Client: The target is a DUF6883 domain-containing protein from a Gemmatimonadota bacterium. The site mixes greasy leucines and aromatic rings with polar loops and an arginine. How does a nanobody satisfy both kinds of surface?

The target sequence: MNRSEAYIADEKLTYLLHDESKNGLFVLLGYDDHNVEDLRRGLLVIVRTQPLTERIATEHGTKYIILGYIDTPSYGLFHLRTVWFVRQGETALRFVTAVPQRS

The starting nanobody: QVQLQESGGGLVQAGGSLRLSCAASRSILDIFKVNWYRQPPGMQRELVATIYGNGSTKYADSVKGRFTISRDRARNTVYLQMNSLKPEDTGVYYCNARALDEDTDEVAKYWGQGTQVTVSS

Consultant: Nonpolar groups generally want burial, while polar groups need partners to replace the water they lose. Here the target offers helical L25, L28 and L29, strand residues Y75, F78 and P100, and loop residues N23, P73, S74 and R102. Numbering runs sequentially along each chain, without an antibody scheme. All structures and outcomes here are computed, not measured, and may be mistaken.

Client: Each trial makes substitutions in the baseline, the best binder so far. Could F32A with E102N give a tighter hold?

Consultant: No, a much looser hold is predicted, with no reliable bound structure. The binder's F32 in CDR1 lies against target L25, L28, L29, Y75 and F78, and alanine probably leaves that patch uncovered. E102 in CDR3 bonds to target R102 through its backbone, which asparagine could also do.

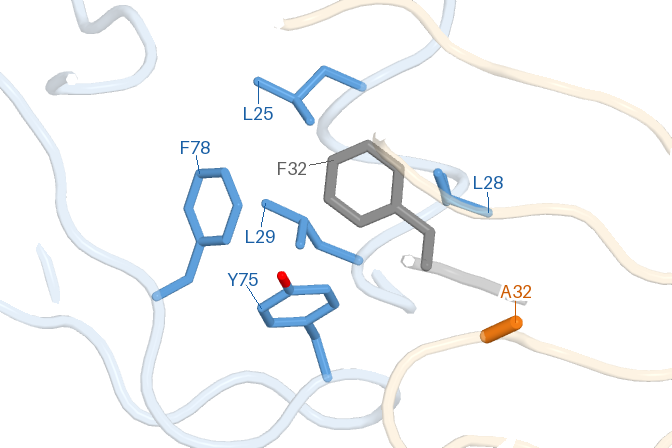
F32A beside target L25, L28, L29, Y75 and F78, with the old side chain gray, the new orange and target residues blue. Only one of the repeated predictions is pictured each time, with dashes for its possible hydrogen bonds; some don't hold up in repeat predictions, and the text doesn't count them.

Client: My budget only covers improvements. Does F32L with R98K and D105T qualify?

Consultant: It doesn't; predicted binding drops sharply, and the pose is uncertain. The substitutions shrink the binder's F32 and alter its CDR3 contacts with target L28 (from R98) and R102 (from D105). Their effects can't be separated.

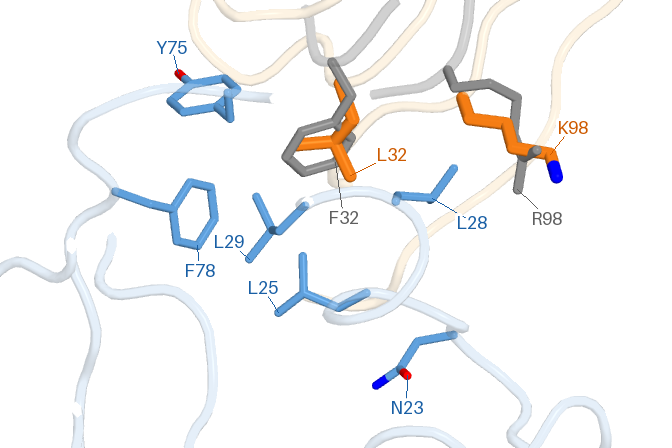
F32L and R98K with target N23, L25, L28, L29, Y75 and F78.

Client: Do I31V, T104S and D105T tend to improve or spoil binding?

Consultant: They improve it in the prediction, and become the baseline. The contacts don't explain why: binder position 31 still grazes target Y75, 104 has no steady partner, and 105 still rests against target R102.

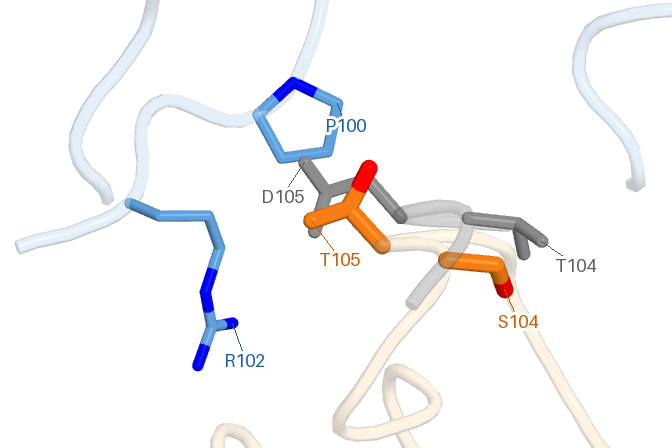
D105T and T104S near target P100 and R102.

Client: Do D30G, N54S and L100Y push affinity up or down?

Consultant: Far down, as modelled, with no trustworthy pose. The baseline's D30 hydrogen-bonds to target Y75, and its L100 touches target F78 and P100. Its N54, in CDR2, bonds to the backbone of target P73 and S74. Any of these could be disrupted.

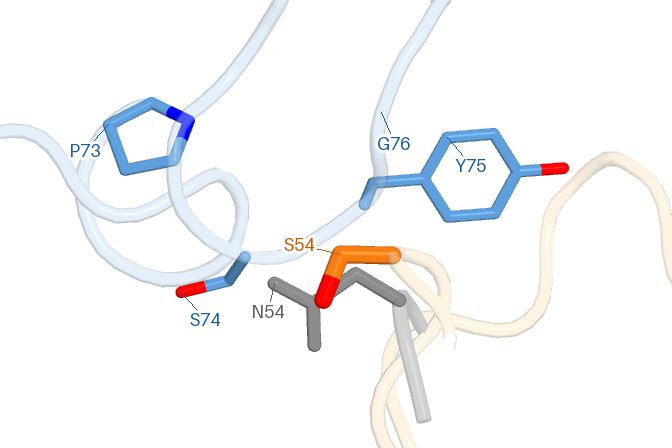
N54S beside target P73, S74, Y75 and G76.

Client: Thinking about L29F, F32Q and V107S. Worth it?

Consultant: Probably not; binding is predicted to fall steeply, and no placement is convincing. Binder L29 has no steady contact, but F32 and V107 both cover target L25 and L28. Polar replacements plausibly suit those leucines poorly.

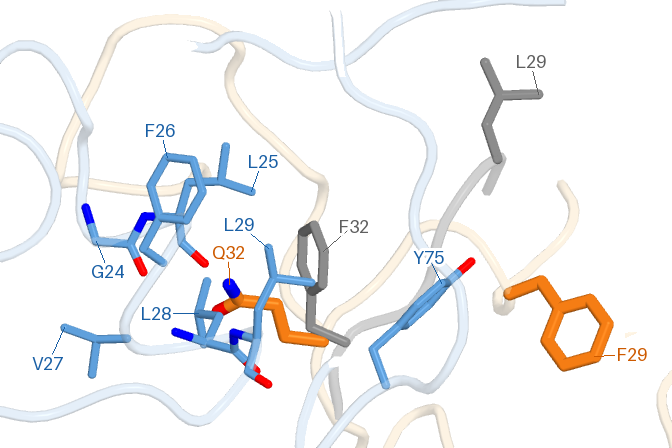
F32Q and L29F, laid onto the baseline's pose, with target residues G24 through L29 and Y75.

Client: Could D30Q with F32L tighten the hold?

Consultant: Yes, a tighter hold is predicted, and both carry forward. The binder's Q30 keeps the hydrogen bond to target Y75, while L32 touches just L28 and Y75 of the old patch. Narrower contact doesn't explain a gain, but leucine is evidently acceptable here, despite the earlier trial containing it.

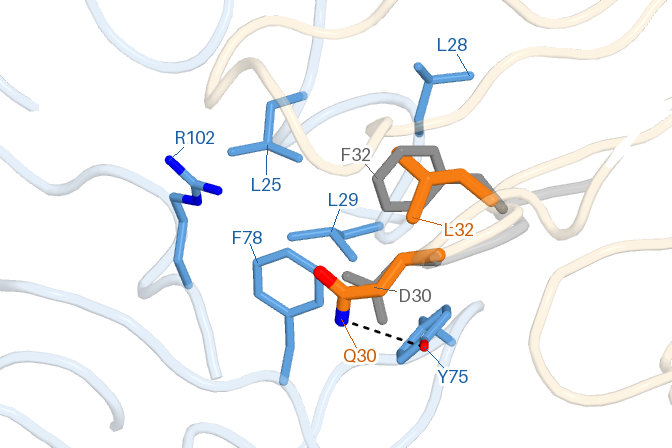
F32L and D30Q with target L25, L28, L29, Y75, F78 and R102.

Client: Do R98Y, E102D and T105D earn a place in my budget?

Consultant: They don't; predicted binding is about flat, so the baseline stays. The binder's D105 gains a salt bridge to target R102, and D102 a backbone hydrogen bond to it. Y98 still touches target L28 but loses arginine's bond to the N23 backbone. Gains and losses may cancel.

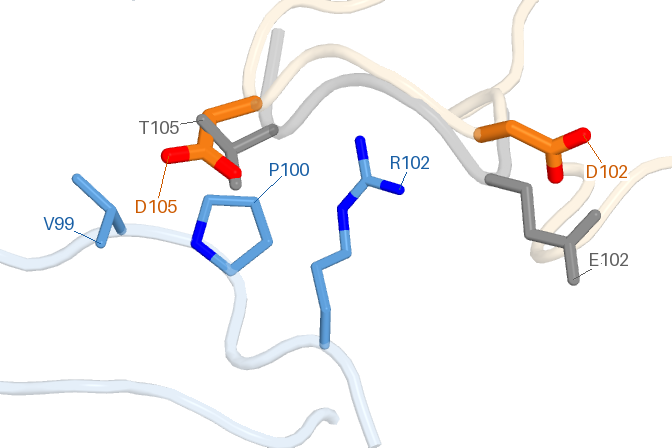
T105D and E102D near target V99, P100 and R102.

Client: Would Y52F, N54G and R98E improve or spoil binding?

Consultant: They are expected to spoil it badly, leaving the pose unresolved. The binder's Y52, against target S74, loses its hydroxyl; N54 loses its side chain beside target P73; and R98 reverses charge near target N23 and L28. No single cause stands out.

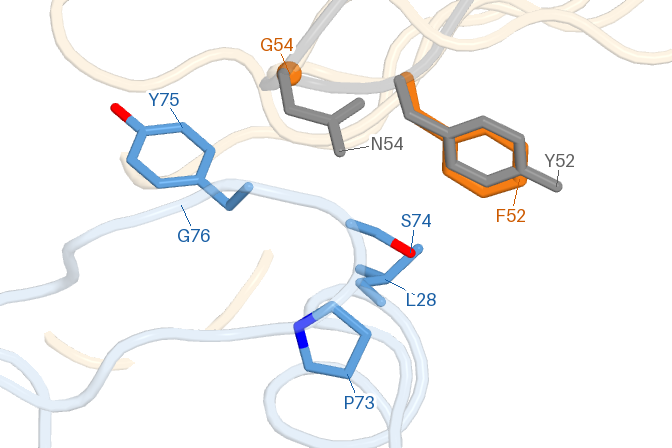
N54G and Y52F with target L28, P73, S74, Y75 and G76.

Client: Which way do K33M, Y52R and E106N move affinity?

Consultant: Up, by the prediction, giving a new baseline. The binder's R52 keeps contact with target S74 and adds a hydrogen bond to the L28 backbone. M33 meets that leucine without lysine's charge, and N106 gives up faint contacts with target S21 and N23. Either of the first two could plausibly help.

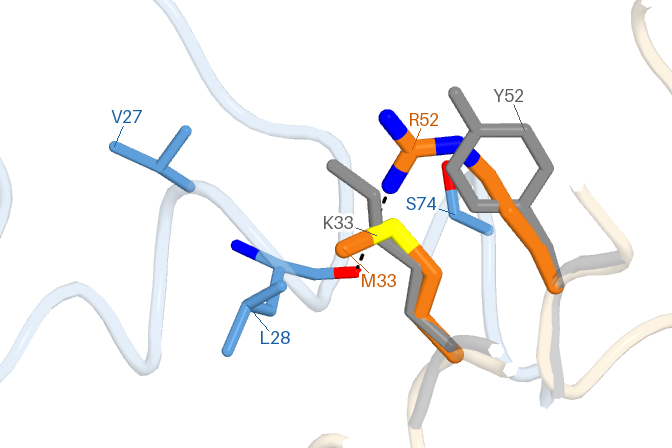
Y52R and K33M beside target V27, L28 and S74.

Client: Is L32Y with R98Y worth trying?

Consultant: Probably not; a large loss is predicted. The binder's Y32 reaches target L25, L29 and F78 again, and V107 picks up L28. But Y98 loses the bond to target N23, while binder R52, L100 and T105 lose contact with target S74, F78 and P100, respectively. The paired rings may shift the whole fit.

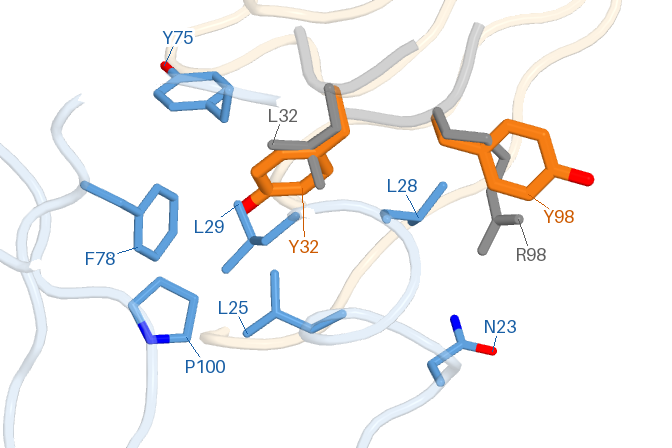
L32Y and R98Y with target N23, L25, L28, L29, Y75, F78 and P100.

Client: Could N54S, S104D and A108T strengthen the grip?

Consultant: No, the modelled grip is far weaker, without a dependable pose. Binder S104 only brushes target R102, and A108 has no steady contact. That casts suspicion on N54S, since serine may be too short to bond to target P73.

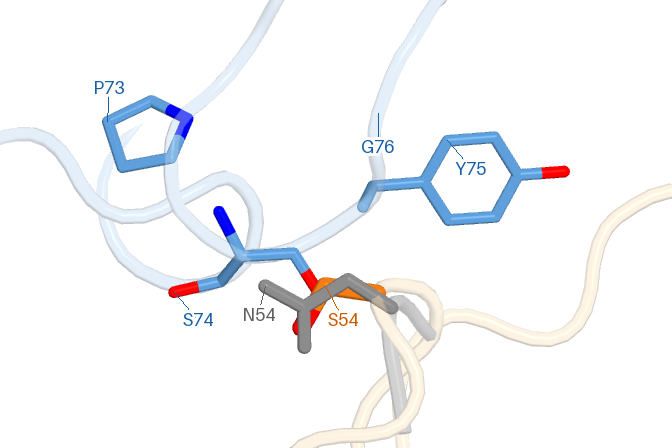
N54S next to target P73, S74, Y75 and G76.

Client: Does L29M with T105W qualify for funding?

Consultant: It doesn't; computed binding hardly moves. The binder's W105 extends from target P100 across Q101 and R102, while M29 loses a slight touch on Y75. The extra coverage brings no evident net benefit, so the baseline stands.

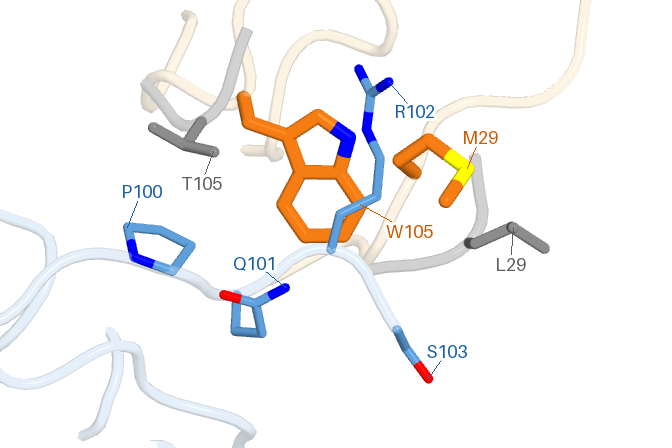
T105W and L29M with target P100, Q101, R102 and S103.

Client: Does G53L with N54F tend to help or harm binding?

Consultant: It harms it greatly in the prediction, and no clear complex emerges. Binder G53 and N54 both pair backbone to backbone with target S74. Bulky side chains may crowd that close approach, and phenylalanine lacks asparagine's hydrogen-bonding amide.

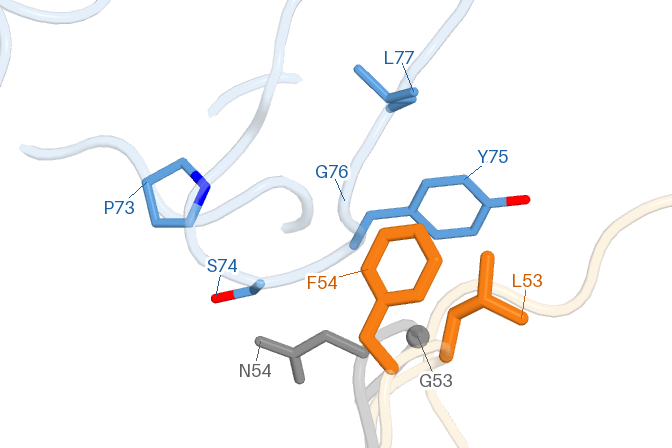
N54F and G53L, laid onto the baseline's pose, with target P73 through L77.

Client: What's your opinion of Q30F, L100M and T105M: affinity up or down?

Consultant: Down, as predicted. The binder's F30 settles more fully against target Y75 and F78, and M105 adds target R102. However, M100 keeps target P100 while losing F78, so branched leucine may fit there better.

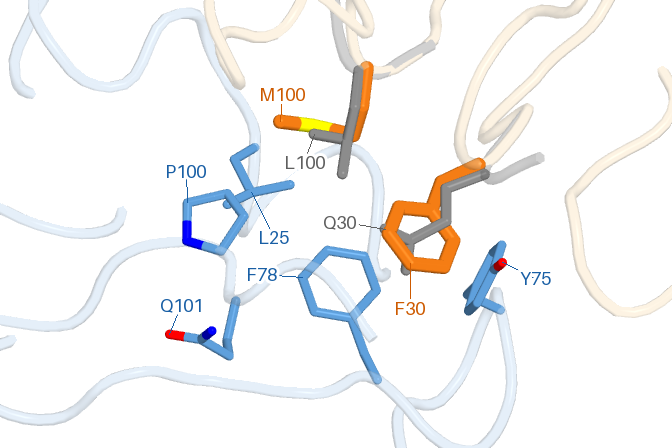
Q30F and L100M with target L25, Y75, F78, P100 and Q101.

Client: Considering L32A and G53V. Worth it?

Consultant: Probably not; expected binding plunges, and the binder's placement is doubtful. Alanine removes most of the side chain touching target L28 and Y75, while valine may obstruct the backbone pairing with target S74.

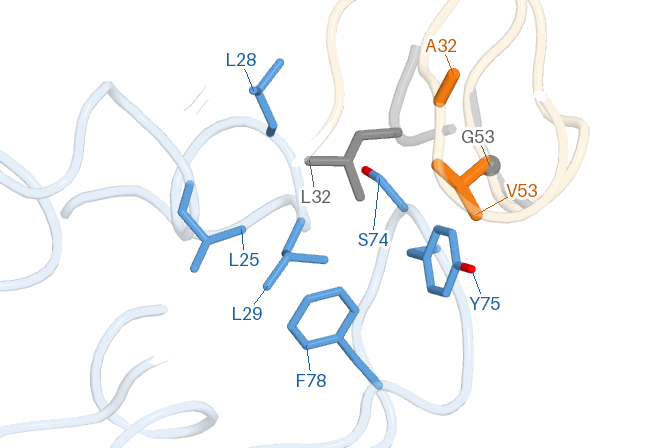
L32A and G53V, laid onto the baseline's pose, with target L25, L28, L29, S74, Y75 and F78.

Client: Could M33R, T105D and N106E give a firmer hold?

Consultant: No, a looser one is predicted. The binder's D105 trades contact with target P100 for a salt bridge to R102, and E106 has no steady partner. R33 still touches target L28, where returning a charge may cost something.

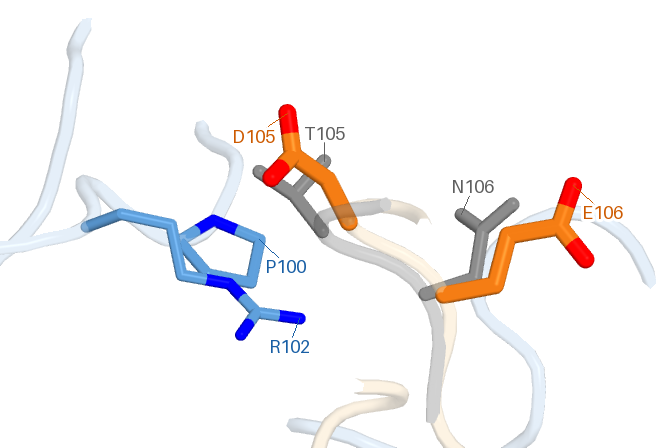
T105D and N106E near target P100 and R102.

Client: Should my budget cover G53F, N54I and V107Y?

Consultant: No; predicted binding falls heavily, with no credible pose. The binder's pair facing target P73 and S74 again turns bulky and nonpolar. Tyrosine may also be too large where V107 touches target L25 and bonds through its backbone to N23.

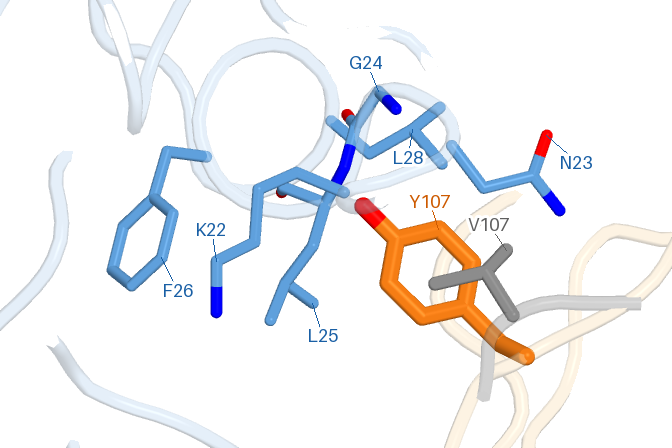
V107Y, laid onto the baseline's pose, with target K22 through F26 and L28.

Client: Do K58D, R98K and D101P tend to improve or spoil binding?

Consultant: They improve predicted binding and are kept. The binder's P101 gains a backbone hydrogen bond to target R102, perhaps because proline steadies CDR3. K98 loses the bond to target N23 but stays on L28, which binder V107 now touches too. Position 58 has no steady contact either way.

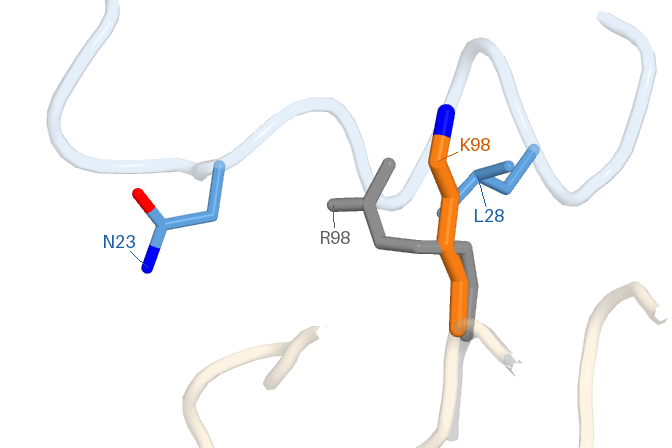
R98K beside target N23 and L28.

Client: Which design is best overall?

Consultant: That last one, predicted to bind far better than the start, with a confidently modelled interface.

Its sequence: QVQLQESGGGLVQAGGSLRLSCAASRSILQVLMVNWYRQPPGMQRELVATIRGNGSTDYADSVKGRFTISRDRARNTVYLQMNSLKPEDTGVYYCNAKALPEDSTNVAKYWGQGTQVTVSS

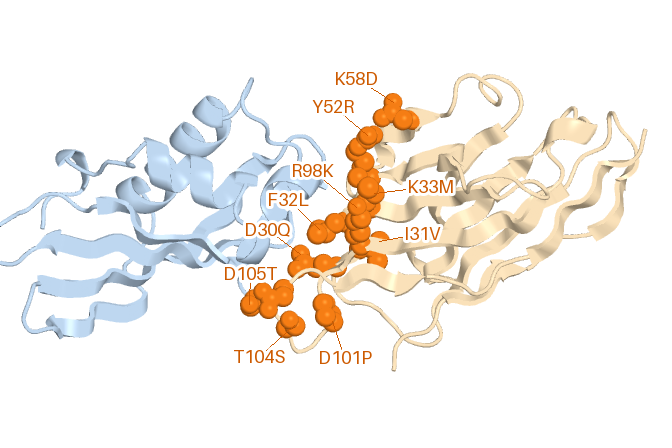
The final complex, with the target pale blue, the binder pale orange and side chains that differ from the start as orange spheres.

Client: So what does this target want?

Consultant: The predictions favor nonpolar cover around target L28, from binder L32, M33, V107 and the hydrocarbon stem of K98, with L100 against target F78 and P100. Position 32 accommodates leucine or phenylalanine, whereas variants carrying alanine, glutamine or tyrosine there fare badly.

They also favor precise hydrogen bonding: binder G53 and N54 along the backbone of target P73 and S74, with R52 alongside; Q30 to target Y75; and the backbone of binder P101, E102 and S104 to target R102.

Avoid replacing G53 or N54, since every such variant loses a reliable pose, and don't count on extra bulk or a salt bridge from position 105 to improve predicted binding. Every trial combines substitutions, so these preferences remain inferences. F32L, R98K and D105T fare badly together early on, yet all belong to the best design.